A nanobody on a Kribbella acetyltransferase domain: questions and answers on its interface

The target is an N-acetyltransferase domain-containing protein from Kribbella. The binder is a nanobody, numbered sequentially along the chain shown. Both the predicted complexes and the verdicts on binding come from a computational model that scores interfaces; nothing here is measured, and whether any design really binds is unknown.

Target sequence: MDVEVLTEDDWKLLQDLRLRALEESPDAFLSKADTGRAGDEAHWRGRCTRDVWVVARTGRQVIGIACSNQDSEQPPYSRHIESVWVDPEHREKGVLRAMLAYLVELEPDVRDWFVWVLDGNELAREVYEHLGFETTGERQTPAGAFGRSEERLKLAEEGIPDPADRGLLP

Starting design: QVQLVESGGGLVQAGGSLRLSCVVSGSISNTLSSGWYRQAPGKQRELVAAINFNGGIYYVDSVKGRFTISKDNAKKTVYLQMNSLKPEDTADYFCNLILRTRHGARVWGQGTQVTVSS

Folding the sequences together gives this model.
């Protein structure tokens, strides 16, 4: 299994993966911008450069995607993990751990890693808690979620292993 | 292919200053992270300072207030200004870039030695 970072030229791949992920994992909450601009090339190119996207592969098959997003209303050293999808046939096989570890390696200046977990999505919550995320007590209700709320979790200092320490030397 | 060349290391008395430079044979405006690492003998390499693509800056606690990282895109250079140097800062200093490429390349320089005498 290999993890790769997307570039702007990967915008079509990102578009296809995001649309597939929403179709196959409908428990994901609505993305405000992606829903309204799903066919817009400039939108997806902007997402590729404004955020840090990683994909996991086995051979040529993409089996996972995740995003590191900086919220402009948050401190510049914080990120949210967003748009997580793992191929159902590859779940519980370390795919998400590998993608998140790579995102942490790619952004060494980030001090605080967050994720929002929708109420009732106990499977996702258990997965993030296993990876070392802990509740912050912060909550929000995303627009278009039919009144459902979500809770913010924060990566504990001892969460997700740092593979950068093992492969940094030339 | 991107290459990095560090310079500016040397021997300095405690309390002194040095400015490290890292010249890049490519653009630094599209990197995910530009940083300086150091490695003392017998120790693991540690991140000292970094600038991310959104302008965020990191310093390890032991250098906060003494070291300043900056970059100059026109000169393709990443700097580390080191003030109030201590013997504990003695190490090989390595420039590092993390590139936004399909394979997520880390690029290292060969390092520059900093020795701080008491």
């Amino acid at each position: 299994m290999d993890v790769e970072v997307l570039t702007e030229d990967d915008w079509k791949l990102l578009q296809d993966l995001r649309l597939r992920a929403l179709e196959e994992s409908p428990d994901a909450f609505l993305s405000k911008a992606d829903t309204g601009r799903a066919g817009d090339e400039a939108h997806w190119r902007g997402r590729c450069t404004r955020d840090v996207w990683v994909v996991a592969r086995t051979g040529r098959q993409v089996i996972g995607i995740a995003c590191s997003n900086q919220d402009s209303e948050q401190p510049p050293y914080s990120r949210h993990i967003e748009s997580v999808w793992v191929d159902p046939e590859h779940r519980e096989k370390g795919v998400l751990r590998a993608m998140l570890a790579y995102l942490v390696e790619l952004e060494p200046d980030v001090r605080d890693w967050f994720v929002w977990v929708l109420d009732g999505n106990e499977l996702a919550r258990e997965v993030y808690e296993h990876l070392g995320f802990e509740t912050t007590g912060e909550r929000q209700t995303p627009a278009g979620a039919f009144g459902r709320s979500e809770e913010r979790l924060k990566l504990a200092e001892e969460g997700i292993p740092d593979p950068a320490d093992r492969g940094l030397l030339p | 292919q991107v290459q990095l060349v560090e310079s500016g290391g040397g021997l300095v008395q405690a309390g002194g200053s040095l400015r490290l430079s890292c010249v890049v044979s490519g653009s630094i405006s599209n990197t995910l992270s530009s940083g300086w690492y150091r490695q003392a003998p017998g120790k693991q390499r540690e991140l000292v300072a970094a600038i991310n693509f959104n302008g965020g800056i990191y310093y390890v606690d032991s250098v906060k207030g003494r070291f300043t990282i900056s970059k100059d895109n026109a000169k393709k250079t990443v700097y580390l200004q080191m003030n109030s140097l201590k013997p504990e800062d003695t190490a090989d200093y390595f420039c590092n870039l993390i590139l936004r490429t399909r394979h997520g390349a880390r690029v290292w320089g060969q390092g520059t030695q900093v020795t701080v005498s008491s």

In its predicted pose, the starting nanobody uses all three of its variable loops. In CDR1, L32 packs against the target's L106 and S33 against its P108. In CDR2, N52 hydrogen-bonds to the target's D109, Y58 packs on that same residue, F53 lies against V52, and N54 hydrogen-bonds to Q70. CDR3 brings positive charge: R102 forms a salt bridge with the target's D10, R106 forms one with E105, and R100 hydrogen-bonds to the backbone of C48, T49 and D51. Nearby, I98 packs on L106 and P108, and G104 makes a backbone hydrogen bond to Y102. Each step below is compared with the current lead, the best design so far.

Q: Step 1 makes the substitutions I57T + Y58N in CDR2. Compared with the starting design, has predicted binding to the target improved?
A: Yes, predicted binding has improved, and both substitutions are carried forward. I57 had no steady contact; T57 makes a backbone hydrogen bond to the target's R111. Y58 packed on D109; N58 packs on D109 and R111 and hydrogen-bonds to the backbone of P108. A50 also gains packing on P108 and D109, while L47 loses its contact with P108. A likely reason is that the small, polar asparagine suits this polar patch better than a bulky ring.

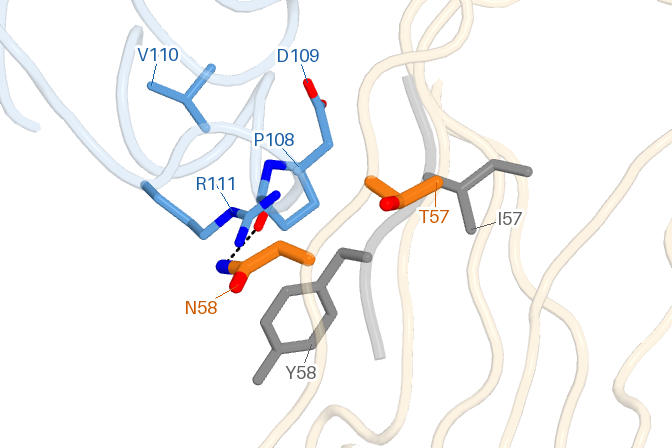
Close-up of Y58N and I57T, with the old side chains in gray, the new ones in orange and the target's P108, D109, V110 and R111 in blue. Each close-up shows one of several predicted models, with close polar atoms joined by dashes; a bond that most other predictions lack is treated as absent in the text.

Q: Step 2 tries N54S + T57D + N58W. Is it an upgrade over the current lead for binding?
A: No, it's a large downgrade by prediction, and the lead stands. The model finds no dependable placement for this variant, so its new contacts cannot be read. At stake are N54's hydrogen bond to the target's Q70, T57's backbone hydrogen bond to R111, and N58's contacts with P108, D109 and R111. Tryptophan's bulk at position 58 may be part of the problem, but the three changes are not separated.

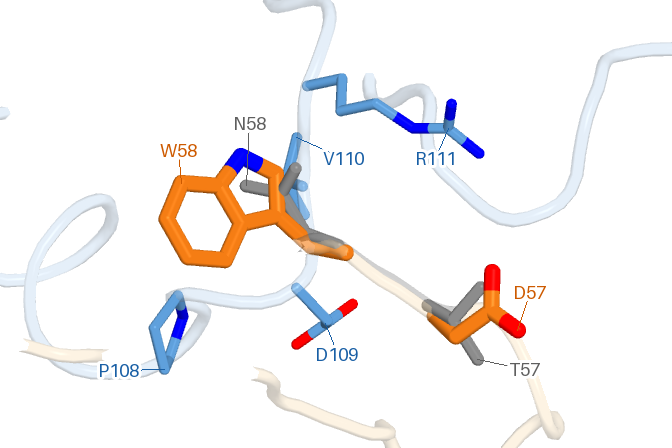
Close-up of N58W and T57D, with the variant laid onto the earlier design's pose, near the target's P108, D109, V110 and R111.

Q: Step 3 combines N52Y + R102H + R106Y. Relative to the current lead, is this variant a tighter or a looser binder?
A: Looser, according to the model, so none of it is kept. N52 gives up its hydrogen bond to the target's D109, and Y52 packs on P76 instead. R102 had salt bridges with E4 and D10; H102 keeps only a hydrogen bond to D10, plus a backbone one with V5. Y106 packs on P108 and hydrogen-bonds to the backbone of E105 and L106, but the salt bridge with E105 is gone. The pose shifts too. Losing positive charge opposite acidic residues probably hurts.

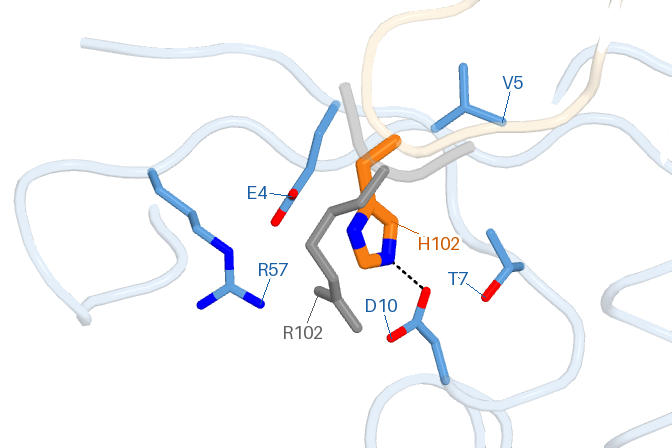
Close-up of R102H, with the target's E4, V5, T7, D10 and R57.

Q: Step 4 pairs N52R with R100I. We need a binder at least as good as the current lead; does this variant clear that bar?
A: Yes, it is predicted to match it, but without an advantage the lead stays as it was. The nanobody now sits differently on the target. R52 forms salt bridges with D16 and E23 and packs on L19, while I100 rests on G36 and A38 instead of making R100's hydrogen bonds to C48, T49 and D51. New charge pairs may offset what was lost, so this result says little about either position in the original pose.

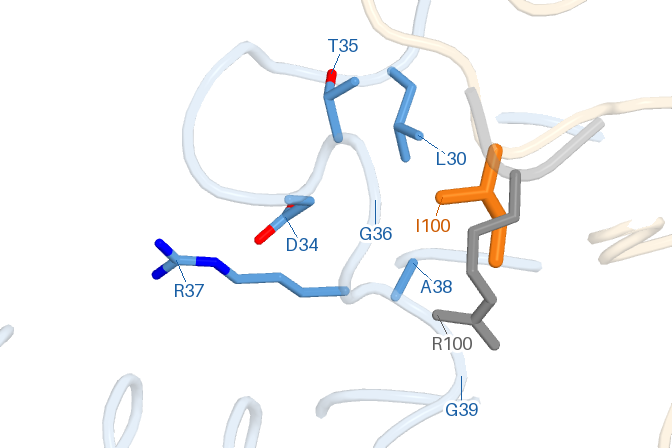
Close-up of R100I, with the old binder laid onto the new pose, near the target's L30, D34, T35, G36, R37, A38 and G39.

Q: Step 5 introduces N54L in CDR2 and H103K in CDR3. Is this a neutral change as far as binding goes?
A: No, it's predicted to be beneficial, and both substitutions join the lead. L54 trades a hydrogen bond to the target's Q70 for packing alone. K103 makes a backbone hydrogen bond to Y102, which H103 hardly touched, and T57 gains a side-chain hydrogen bond to R111. Leucine's contact with Q70 seems an adequate substitute for the polar one, though the gain cannot be assigned to either substitution.

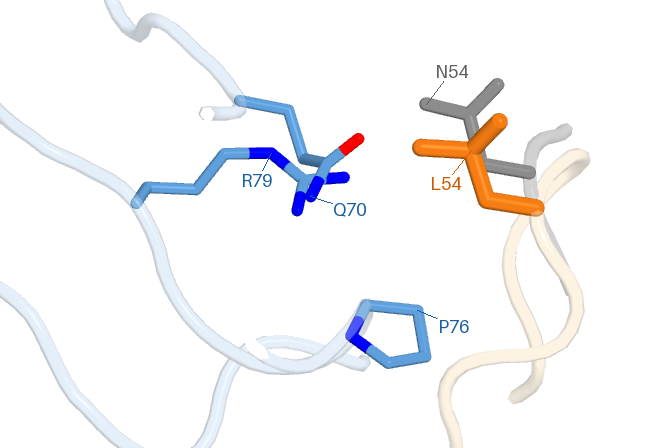
Close-up of N54L, with the target's Q70, P76 and R79.

Q: Step 6 tests S33D + T57H + R102Q. Stronger binder, weaker binder, or no change?
A: Weaker binder, by a wide predicted margin; the lead is unchanged. No reliable pose emerges. In the lead, S33 packs on the target's P108 and hydrogen-bonds to D109, T57 hydrogen-bonds to R111, and R102 bridges E4 and D10. The charges offer a plausible reason: D33 would place a negative group near D109, and neutral Q102 cannot form R102's salt bridges.

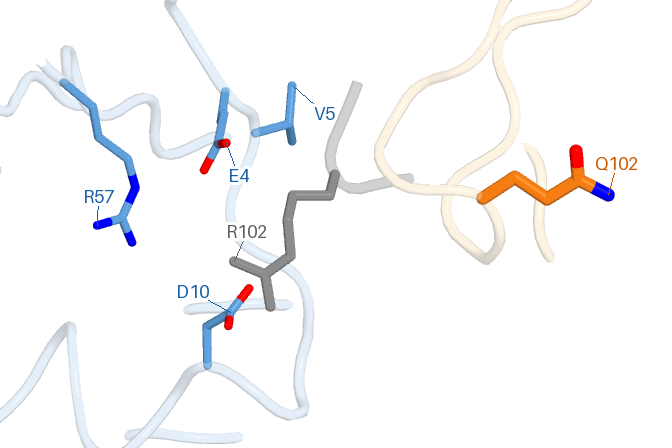
Close-up of R102Q, with the variant laid onto the earlier design's pose, near the target's E4, V5, D10 and R57.

Q: Step 7 makes two modest-looking changes, G56A + I98L. Compared with the current lead, has predicted binding improved?
A: No, predicted binding has declined sharply, and neither change is kept. G56 only grazes the target's P76, Y77 and D109, while I98 packs on L106 and P108. The variant has no trustworthy pose to compare. Leucine is as hydrophobic as isoleucine and alanine adds little bulk, so the known contacts do not explain so large a drop.

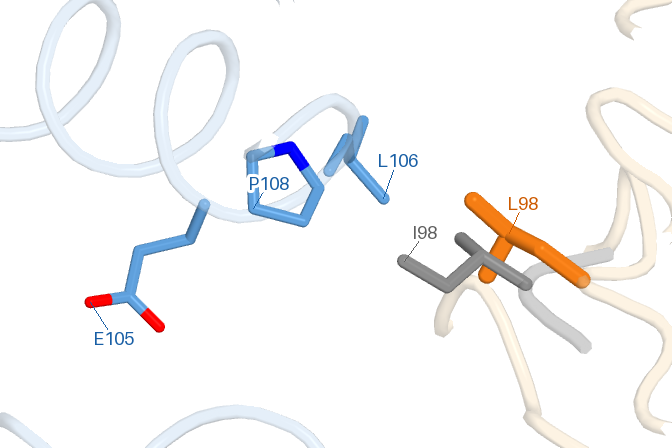
Close-up of I98L, with the target's E105, L106 and P108.

Q: Step 8 substitutes S33T + L54G. Is it an upgrade over the current lead?
A: No, it's a severe downgrade in the model's view, and the lead holds. Again the placement is too uncertain to read. S33 had contacts with the target's P108 and D109, and L54 packed on Q70. Glycine has no side chain to cover Q70, which may contribute; threonine keeps serine's hydroxyl but adds bulk, and its share of the loss is unknown.

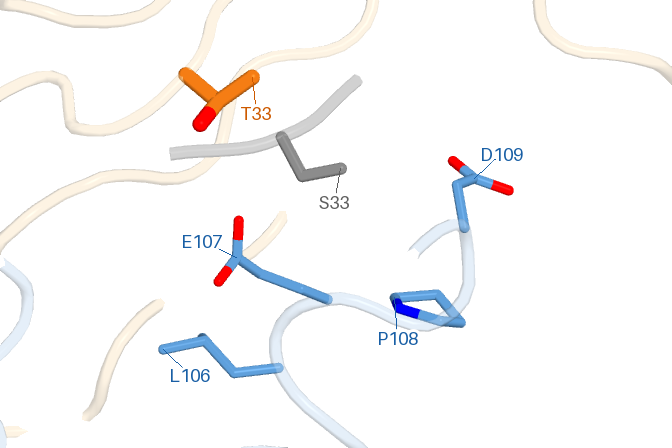
Close-up of S33T, with the target's L106, E107, P108 and D109.

Q: Step 9 offers G55R + R102M. Is the variant a tighter or a looser binder than the current lead?
A: Looser, the model predicts, so the lead is retained. R55 touches the target's P76 only lightly, as G55 did. M102 has no steady contact, where R102 had salt bridges with E4 and D10. F53 gains packing on R50 and V52, and R100 on V5, but T57 loses its side-chain hydrogen bond to R111. Uncharged methionine cannot replace arginine's charge pairing, a likely cost.

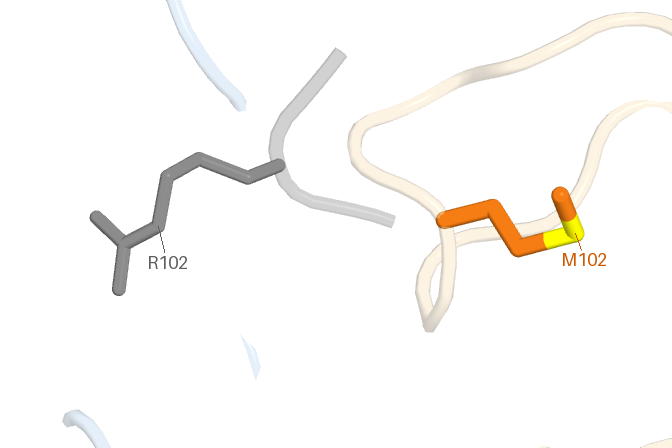
Close-up of R102M, with the old binder laid onto the new pose and no target residue close enough to be drawn.

Q: Step 10 brings R100I back, this time with G56K. Does it reach at least the level of the current lead?
A: No, it falls far short by prediction, and nothing is carried over. The pose is different: K56 packs on the target's D16 and forms a salt bridge with it, while I100 finds no steady contact. R100's hydrogen bonds to C48, T49 and D51 disappear. Isoleucine's side chain cannot form such bonds, and the single new charge pair apparently does not compensate.

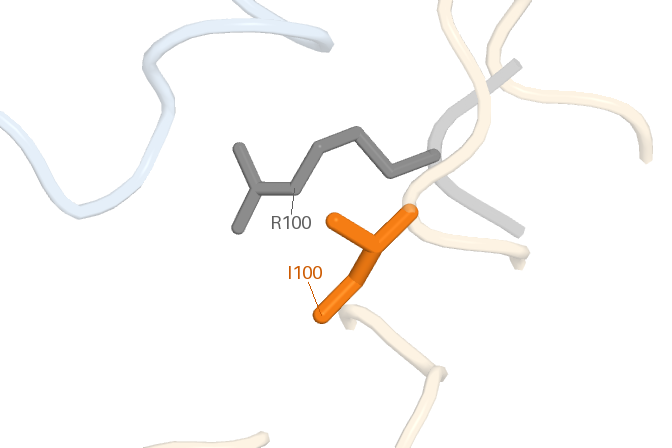
Close-up of R100I, with the old binder laid onto the new pose and no target residue close enough to be drawn.

Q: Step 11 places L54P + T57R in CDR2. Is this neutral for binding?
A: No, it's predicted to be strongly detrimental, and the lead remains. P54 still packs on the target's Q70, so that contact alone does not account for the drop. The binder's R57 merely brushes P76, and T57's hydrogen bonds to R111 are lost. S33 loses P108 and D109, and A50 loses P108, despite new packing by L47 on D109 and F53 on R50. Repulsion between the new arginine and the target's R111 may contribute.

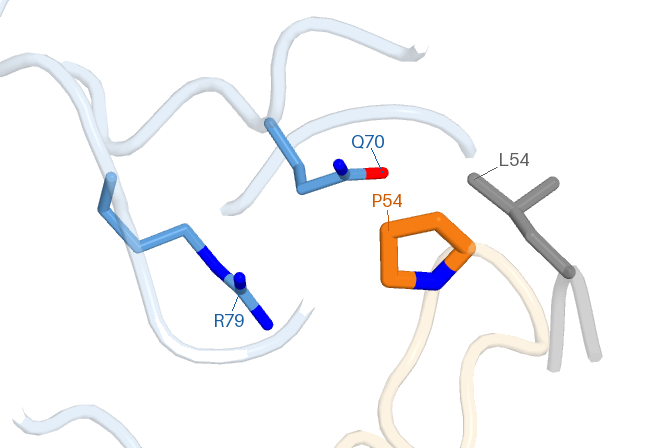
Close-up of L54P, with the old binder laid onto the new pose, near the target's Q70 and R79.

Q: Step 12 joins I28T + L54F + R106K. Which bin: stronger binder, weaker binder, or no change?
A: Stronger binder, by prediction, and all three substitutions enter the lead. Position 28 has no steady target contact before or after. F54 packs on the target's Q70 as L54 did. K106 keeps the salt bridge with E105 and adds packing on it, as expected of a side chain that preserves the positive charge. Which substitution brings the gain is not resolved.

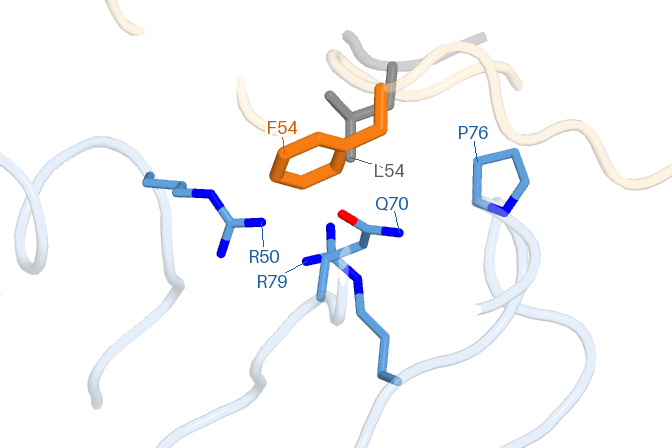
Close-up of L54F, with the target's R50, Q70, P76 and R79.

Q: Step 13 applies S33Y + F54N + G104V. Has predicted binding improved over the current lead?
A: No, predicted binding has declined heavily, so the lead is untouched. Y33 packs on the target's P108 and D109 but loses S33's hydrogen bond to D109. N54 both packs on and hydrogen-bonds to Q70. V104 packs on V5, Y102, L106 and L169, replacing G104's backbone hydrogen bond to Y102. N52 also loses its hydrogen bonds to P76 and D109. More packing has not meant better predicted binding; the added bulk at 33 and 104 may disturb the fit.

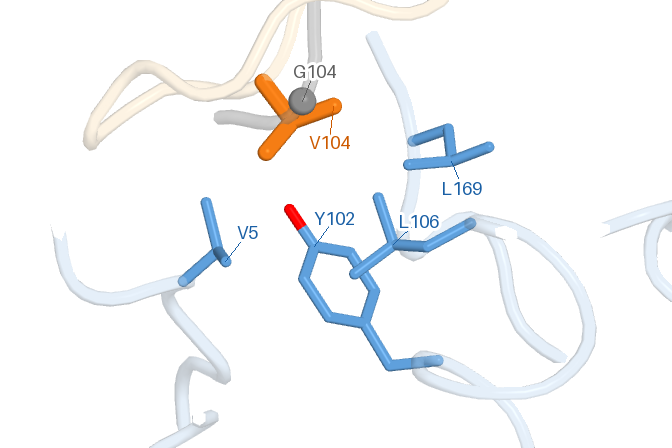
Close-up of G104V, with the target's V5, Y102, L106 and L169.

Q: Step 14 trims CDR1 with L32V + S33G. Is that an upgrade over the current lead?
A: No, it's a large predicted downgrade, and the lead is kept. L32 packs on the target's V52 and L106, and S33 packs on P108 and hydrogen-bonds to D109. The variant's own pose is unclear. Both replacements are smaller, and glycine lacks the hydroxyl, so lost contact is a reasonable guess.

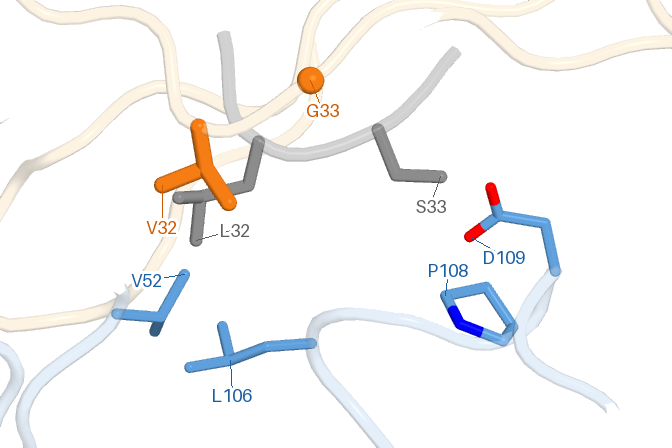
Close-up of L32V and S33G, with the target's V52, L106, P108 and D109.

Q: Step 15 swaps R100K + G104S in CDR3. Tighter or looser than the current lead?
A: Much looser, by prediction, and neither is adopted. K100 keeps the hydrogen bonds to the backbone of the target's C48, T49 and D51 but loses R100's packing on T7 and T49. S104 lightly touches V5, Y102 and L106, without G104's backbone hydrogen bond to Y102. Lysine has the charge but not arginine's broad, flat end group, which may explain the lost packing.

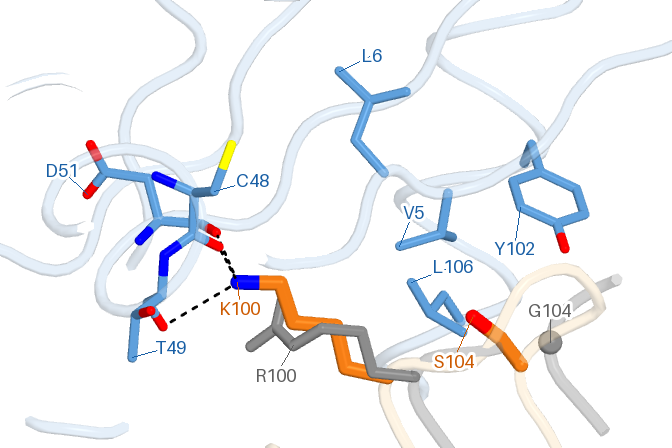
Close-up of R100K and G104S, with the target's V5, L6, C48, T49, D51, Y102 and L106.

The best design overall is therefore the one from step 12. It carries I28T, N54F, I57T, Y58N, H103K and R106K, and is predicted to bind far better than the starting design.

Final design: QVQLVESGGGLVQAGGSLRLSCVVSGSTSNTLSSGWYRQAPGKQRELVAAINFFGGTNYVDSVKGRFTISKDNAKKTVYLQMNSLKPEDTADYFCNLILRTRKGAKVWGQGTQVTVSS

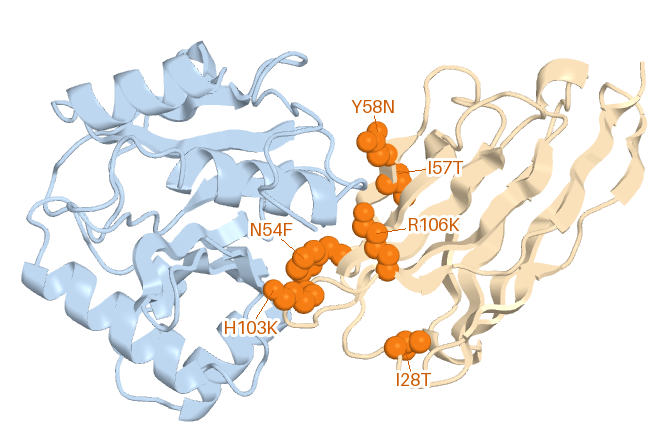
The whole final complex, with the target in pale blue, the binder in pale orange and the side chains that differ from the start as orange spheres.

What does this target want from a binder? The predictions favor positive charge in CDR3 facing its acidic residues. Arginine at 102 meets E4 and D10, and histidine, glutamine and methionine all appear in losing variants. At 106, lysine or arginine can pair with E105; tyrosine cannot. Arginine at 100 both packs and hydrogen-bonds around C48, T49 and D51. Lysine there came with a loss, and isoleucine held level only once, in a different pose.

Around P108, D109 and R111, the predictions favor small polar side chains: serine at 33, threonine at 57 and asparagine at 58. Aspartate, threonine, tyrosine and glycine at 33 all came with losses, as did aspartate, histidine and arginine at 57 and tryptophan at 58. Over Q70, phenylalanine or leucine at 54 looks favorable, while serine, glycine and proline appear in failed combinations. Leucine at 32 and isoleucine at 98 supply hydrophobic contact with L106, and glycine at 104 is best left without a side chain.

Most of these substitutions were tried together, so individual blame remains uncertain. The safest reading is to keep the charge pairs and the compact polar patch, and not to count extra packing as a gain in itself.